The starting design was a 118-residue nanobody (VHH) set against a putative thyropin from the tick Amblyomma cajennense. All structures and outcomes described here were predicted by a structural model, and none was verified by experiment.

Target sequence: MTRSAPWVLVTFALIGYIYCAHTGETDCQRRRRNEQRATRNLTGLLVPECDERGEYKAIQCFGEVVGGGRPFCACYDREFGQIKGPSRKLRSCNCVREHYEWERRRGANRGDEPRCNGTSGEYNPVQCSTDQHWCVDSDTGALLGNKQAGGCSSDLSHISCGTRRL

Starting binder sequence: QVQLVETGGGLVQAGGSLRLSCATSGFTSSIFYMGWYRQAPGKERELVASILSDGTTYYADSVKGRFTISRDNAKNTISLEMNSLKPDDTAVYYCNIALADDPFQENWGQGTQVTVSS

Predicted structure:
Amino acid sequence: MTRSAPWVLVTFALIGYIYCAHTGETDCQRRRRNEQRATRNLTGLLVPECDERGEYKAIQCFGEVVGGGRPFCACYDREFGQIKGPSRKLRSCNCVREHYEWERRRGANRGDEPRCNGTSGEYNPVQCSTDQHWCVDSDTGALLGNKQAGGCSSDLSHISCGTRRL
Amino acid sequence: QVQLVETGGGLVQAGGSLRLSCATSGFTSSIFYMGWYRQAPGKERELVASILSDGTTYYADSVKGRFTISRDNAKNTISLEMNSLKPDDTAVYYCNIALADDPFQENWGQGTQVTVSS
């Protein structure tokens, strides 16, 4: 395959970027449309789920559910790829994706490291910073109640946050 | 480059048997999903049998008890053993895999013809 000059590649990239921003079709939406195009009835084919903004949903679950049991699921970043799984033990991927994004942030805006259950992908019920801890919803990470003194180096193992989910 | 090559198709009389094989290569991730699909002339492609990385299998109702899907991880091959073949099983059979590192990427073979005469 031959490639155009660098000027031409830059021009096509800009036009493609502007077109995508204008039309709103994302990579997830394009891949979903392409997977469904060939047949309306194709069972077993893996098709991504996109959120209302057209980004990949954080949790993607696959396959036929035969004989009971949980489906295999995987955690996806917003645009480009799988970041965890597949596993039948995943229950949420919001924390996993936030942690993936946290790892890539730099400087003062990085924020606190989200603490995730390595098996289920959920937020650990207790989150912490250098000097505070707080309870969160296991799926959404939303603050429950108030932040308390005592950071990650404190013994937090006996804190009870309940099981509320938003 | 992921490559899938189906073999084992052919002409067989009703009641006969065939064994299809799918040789896979060109990847380093593990195979998460393997499926055999078929498409008869003028019909939509349909799932025949599948197997997941944990050994869980699925079979279409029309082939249950007659077809067996299996995998050989050491040879990177997927097989479909087809017994008690019927003329309605006549189709092009396609192998499909999904890799664990990108399960949404489709990876199809070129297909192998199975013809069952009465």

Residues were numbered sequentially along each chain, not by an antibody scheme. The binder's CDR3 placed F104 in a largely hydrophobic pocket formed by target L46, V47, P48, Q60, F62 and Y76. Nearby, binder D102 formed a salt bridge with target R31, and binder E106 lay near target E35. Binder F32 in CDR1 and L52 in CDR2 met at target F72, while binder D54 and T56 engaged target R88. Framework residues Y37 and W108 rested against target L42.

Each mutant was made from, and compared with, the best design so far, called the baseline.

## Mutant 1: D101F and E106R

Our calculations indicated that D101F and E106R, both in CDR3, favored complex formation. E106 had faced the like charge of target E35, whereas R106 formed a salt bridge with it and lay against target L45. F101 turned a marginal contact with target Q82 into a backbone hydrogen bond. Replacing repulsion with attraction plausibly helped, although neither substitution was tested alone. Both entered the baseline.

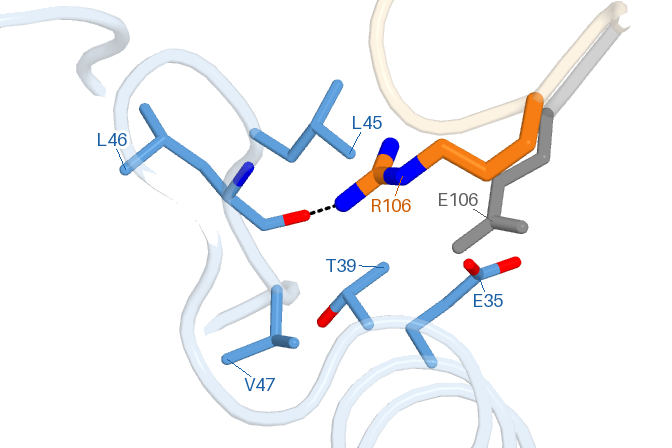
E106R near target E35 and L45, with the old side chain gray, the new one orange and target residues blue. Each close-up shows one of several predicted models, with close polar atoms joined by dashes; the text goes by what most predictions agree on, which may be fewer bonds.

## Mutant 2: Y33F and N96R

The mutant carrying Y33F in CDR1 and N96R in CDR3 was predicted to be about as effective a binder as the baseline. The ring at 33 shifted from target G44 to L45 and L46, and R96 made a salt bridge with target E35. However, binder Y37 lost its packing against target L45, as did binder R106 against E35. Gains and losses may have cancelled, and the baseline stood.

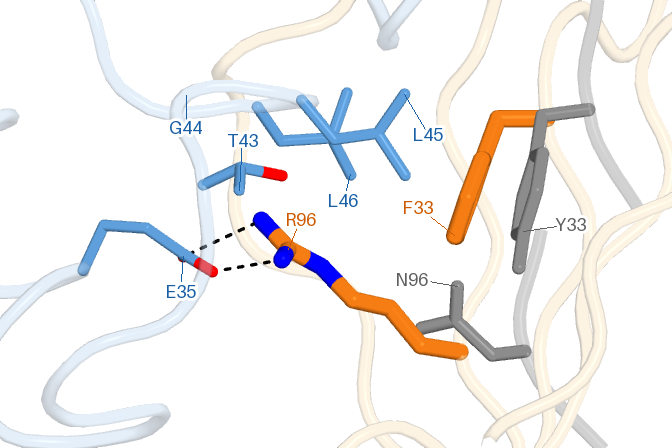
Y33F and N96R with target E35, G44, L45 and L46.

## Mutant 3: S53T and D102Q

With S53T in CDR2 and D102Q in CDR3, the binder was expected to hold the target far more loosely. No reliable pose emerged. S53 had only grazed target F72, but D102 had paired with target R31, a salt bridge that neutral glutamine cannot form. That loss was a plausible cause, and neither substitution was kept.

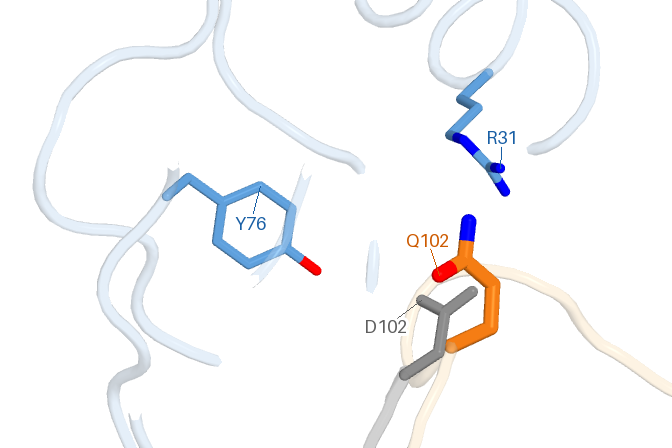
D102Q with target R31 and Y76.

## Mutant 4: Y33L and D54E

Y33L and D54E were predicted to leave the nanobody less able to bind. L33 touched target L46 instead of G44. E54 kept its charge and its contact with target F72, but lost the salt bridge to target R88, and binder T56 lost its hydrogen bond to the same arginine. This suggested that the length of the acid mattered. The pair was discarded.

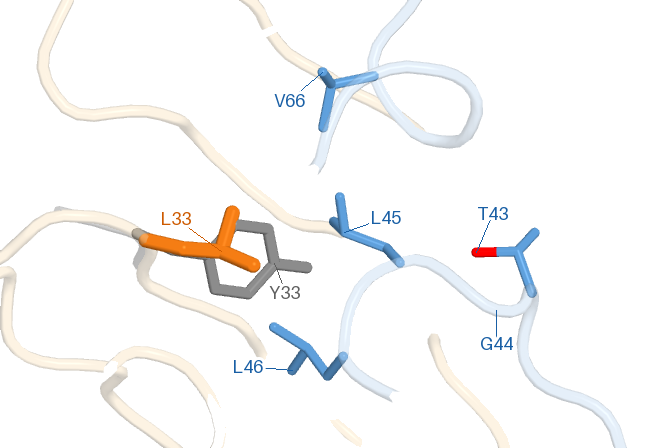
Y33L with target G44, L45 and L46.

## Mutant 5: S53V and F104V

Predicted binding was impaired in the S53V and F104V mutant. V53 settled against target F72. V104 gained contact with target R31 and a backbone hydrogen bond to Y76, but no longer reached L46, V47 or Q60. Valine was probably too small to fill the pocket, and the baseline was retained.

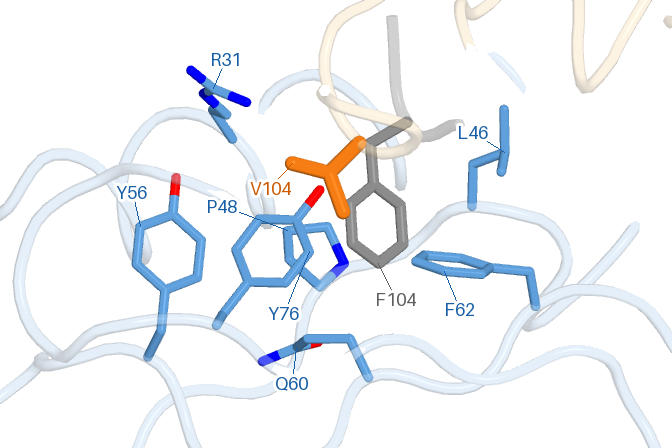
F104V among target R31, L46, P48, Q60 and Y76.

## Mutant 6: F32L and F104L

The calculations indicated that F32L with F104L strongly disfavored complex formation. F32 had lain against target F62, F72 and P86, and F104 had filled the neighboring pocket. Removing both rings may have cost too much nonpolar contact, but the mutant could not be placed with confidence, so the share of each was unclear. Neither was adopted.

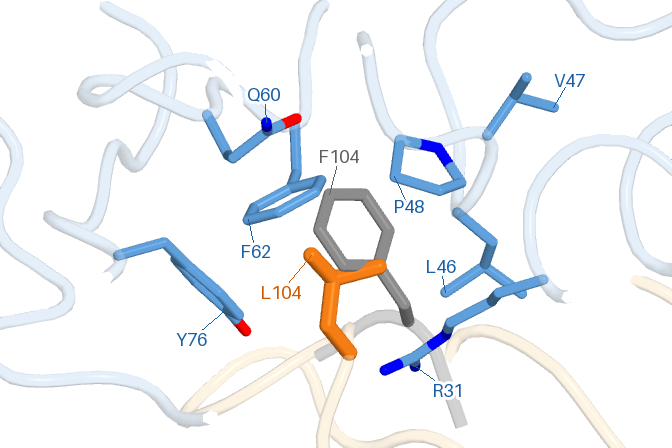
F104L among target L46, P48, F62 and Y76.

## Mutant 7: L52R and D102H

As a variant of the baseline, the L52R and D102H mutant was computed to be a far weaker binder. Its position on the target was unresolved. Arginine brought a charge to where leucine had touched target F72, and histidine removed the acidic partner of target R31. Either could have been responsible, and both were dropped.

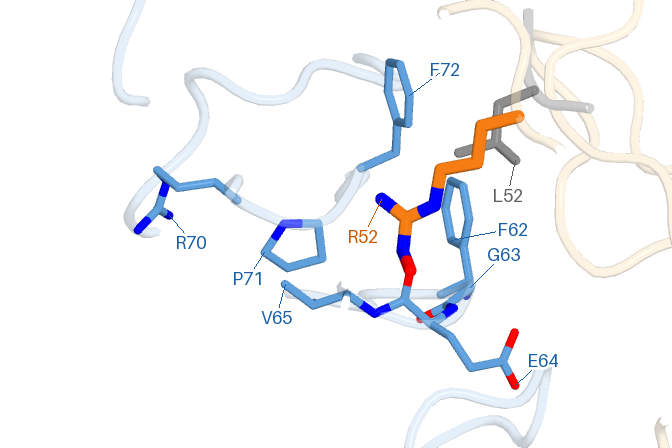
L52R near target F62, E64 and F72.

## Mutant 8: A100I and F104L

Once A100I and F104L were introduced into CDR3, the modelled binder held the target much more loosely. No dependable arrangement was found. A100 had hydrogen-bonded to target Q82 through the backbone, and a bulky, branched side chain might have disturbed that approach as the pocket residue changed shape. The contacts could not settle the cause, and the baseline remained.

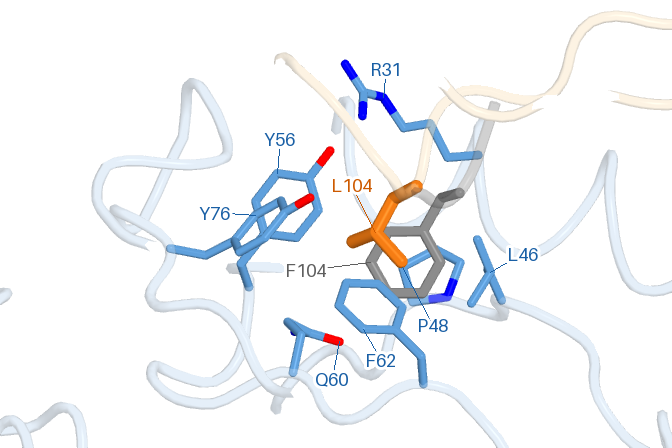
F104L with target L46, Y56, Q60 and Y76.

## Mutant 9: D54T and R106D

D54T and R106D were expected to leave the nanobody far less able to bind, and no trustworthy pose was obtained. Threonine removed the charge that had paired with target R88, while aspartate put an acid back near target E35. Giving up two salt bridges at once probably explained the result. Both substitutions were rejected.

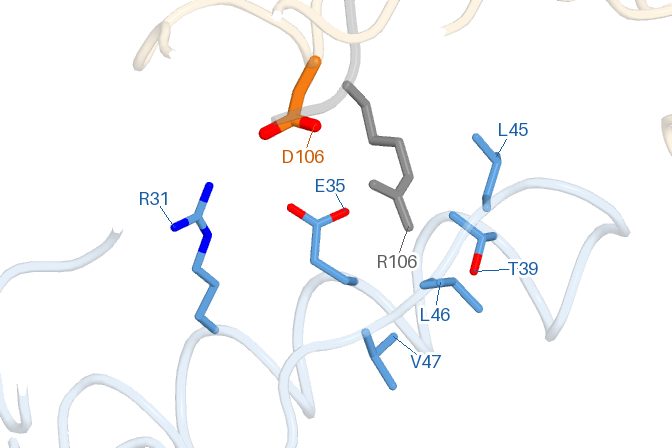
R106D, laid onto the earlier design's pose, near target R31, E35 and L45.

## Mutant 10: F32S and P103M

Computed binding was impaired by F32S together with P103M. Both original residues had touched target F62, and the mutant's placement was uncertain. Serine could hardly replace an aromatic ring's packing, and losing proline may have loosened CDR3, but these effects were not separated. The baseline was unchanged.

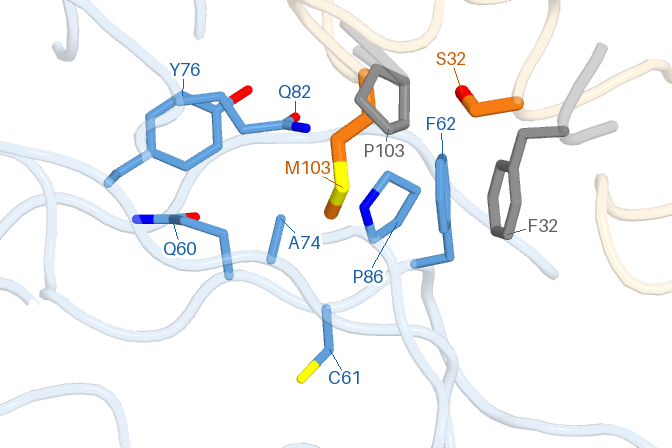
P103M and F32S with target F62, A74, Q82 and P86.

## Mutant 11: T56Q and F104I

By our calculations, T56Q in CDR2 with F104I disfavored complex formation. Q56 preserved the hydrogen bond to target R88. I104 kept target L46, P48 and Y76 and added R31, but lost V47, Q60 and F62. Like valine, isoleucine branches close to the backbone and may have fitted the pocket poorly. Neither substitution was carried forward.

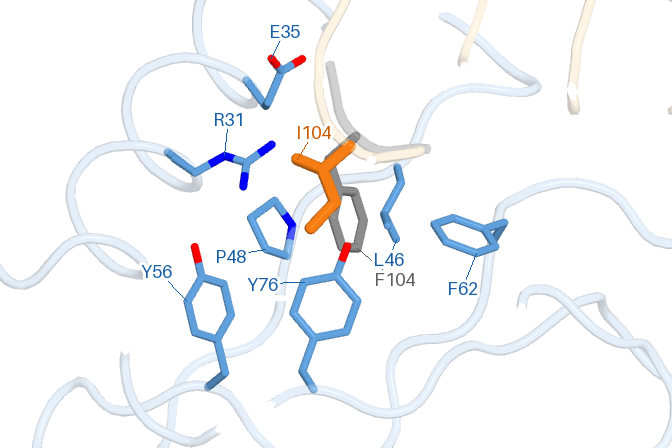
F104I among target R31, L46, P48 and Y76.

## Mutant 12: Y33N and D102W

The Y33N and D102W mutant was predicted to be a much weaker binder than the baseline. It had no well-defined pose. Asparagine removed the ring that had rested on target G44, and tryptophan replaced the charge facing target R31 with bulk. As in mutants 3 and 7, loss of D102 accompanied a large decline, though never in isolation. The pair was set aside.

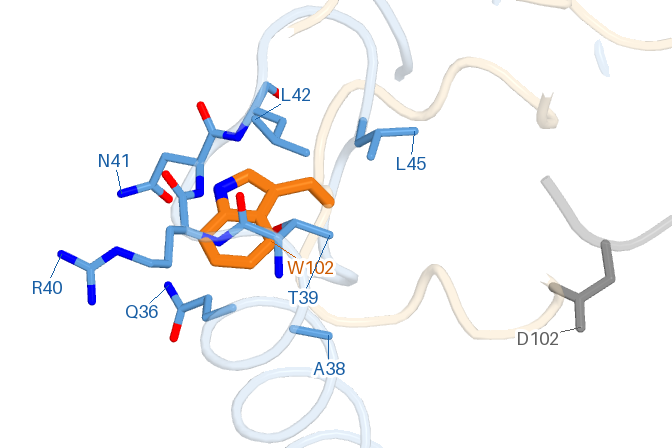
D102W, laid onto the earlier design's pose, with target T39, R40, N41 and L42.

## Mutant 13: L52F and P103I

With L52F and P103I in place, the binder was predicted to hold the target more tightly. F52 spanned target F62 and F72, where leucine had reached only F72. I103 left target F62 for A74 and P86 and made a backbone hydrogen bond to Q82; unlike proline, isoleucine has an amide hydrogen to donate. Binder D102 also gained a hydrogen bond to target Y76. These gains apparently outweighed binder F104 losing target F62 and binder R106 losing its salt bridge to target E35. This mutant became the baseline.

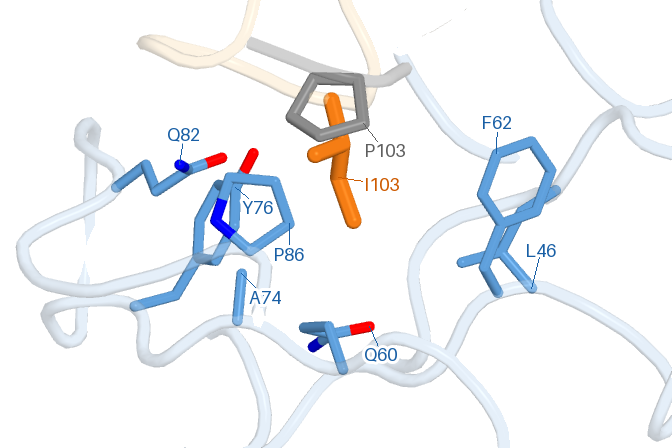
P103I among target F62, A74, Q82 and P86.

## Mutant 14: F101D and F104L

The reversion F101D, together with F104L, was expected to leave the nanobody better able to bind. Position 101 only brushed target Q82, before and after. L104 gave up target V47 but reached Y56, and both it and binder I103 gained backbone hydrogen bonds to target Y76. F104L had appeared in mutants 6 and 8, so its value probably depended on context, whether the accompanying substitution or the newly installed F52 and I103. Both changes were kept.

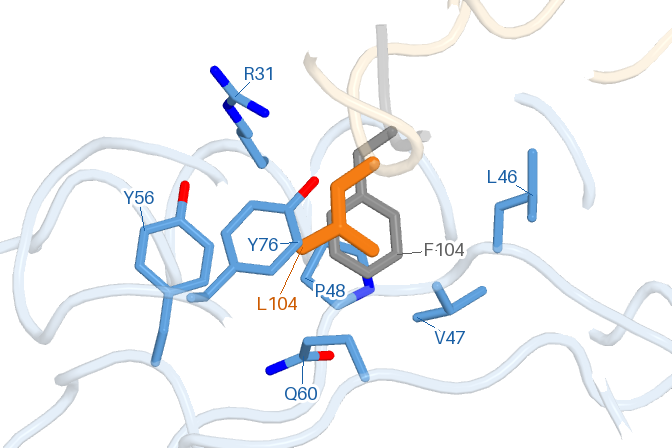
F104L among target L46, P48, Y56, Q60 and Y76.

## Mutant 15: S29F and F52L

Modelled binding was severely impaired by S29F in CDR1 combined with the reversion F52L. No convincing pose remained. S29 had made no lasting target contact, whereas F52 had bridged target F62 and F72. Because earlier baselines had accommodated L52, the new ring at 29 or the remodelled CDR3 may also have played a part. The baseline stood.

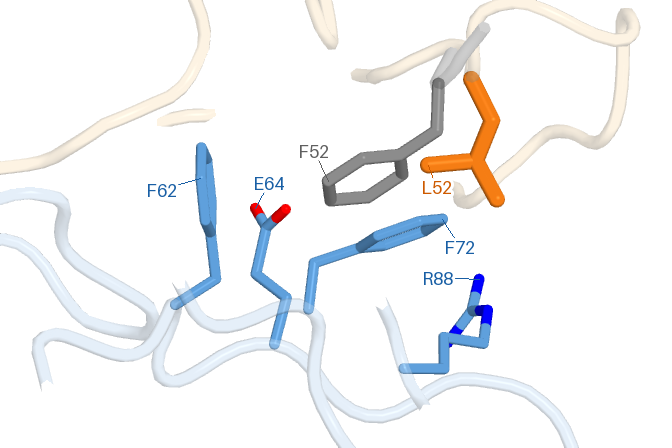
F52L, laid onto the earlier design's pose, beside target F62 and F72.

## Mutant 16: A98V and R106N

Our calculations indicated that A98V and R106N, both in CDR3, favored complex formation. V98 pressed against target F62, which alanine had scarcely reached. R106, which in this baseline again formed a salt bridge with target E35, gave way to an asparagine that hydrogen-bonded to E35 and touched target L45. A neutral partner for the acid apparently sufficed alongside the added packing. Both substitutions were adopted.

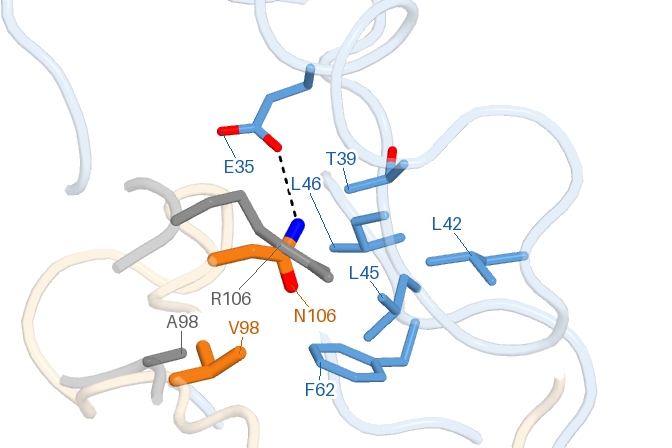
R106N and A98V with target E35, L45 and F62.

## The final design

Mutant 16 was the best design overall, with a confidently modelled interface and far better predicted binding than the start. It carried L52F, A98V, P103I, F104L and E106N.

Final binder sequence: QVQLVETGGGLVQAGGSLRLSCATSGFTSSIFYMGWYRQAPGKERELVASIFSDGTTYYADSVKGRFTISRDNAKNTISLEMNSLKPDDTAVYYCNIVLADDILQNNWGQGTQVTVSS

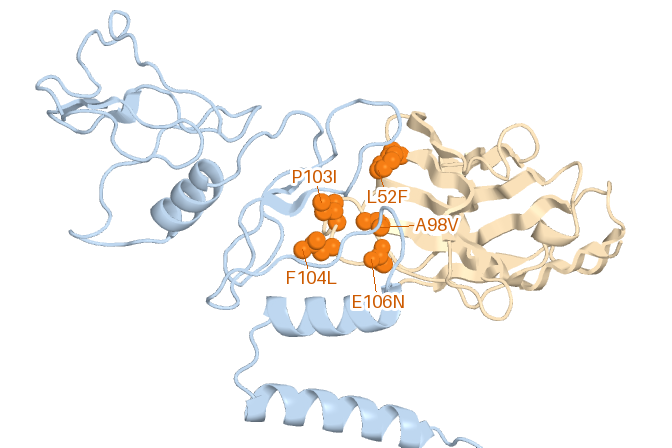
The final complex, with the target pale blue, the binder pale orange and side chains that differ from the start as orange spheres.

Because substitutions came in pairs, preferences at single positions remained inferences. The predictions favored a hydrophobic center, with aromatic rings at binder 32 and 52 over target F62 and F72, and valine at 98 against F62. They favored isoleucine at binder 103 and leucine at 104, which combined packing around target L46 and Y76 with backbone hydrogen bonds to Y76 and Q82. Leucine at 104 was part of an improvement only once F52 and I103 were present. Binder Y37 and W108 covered target L42 and L45.

Around this center, the predictions favored matched polar groups: aspartate at binder 102 for target R31, aspartate at 54 for target R88, and asparagine or arginine at 106 for target E35. They disfavored mutants that replaced either aspartate, put an acid at 106 or arginine at 52, shrank F32, added bulk at 29 or 100, or placed valine or isoleucine at 104.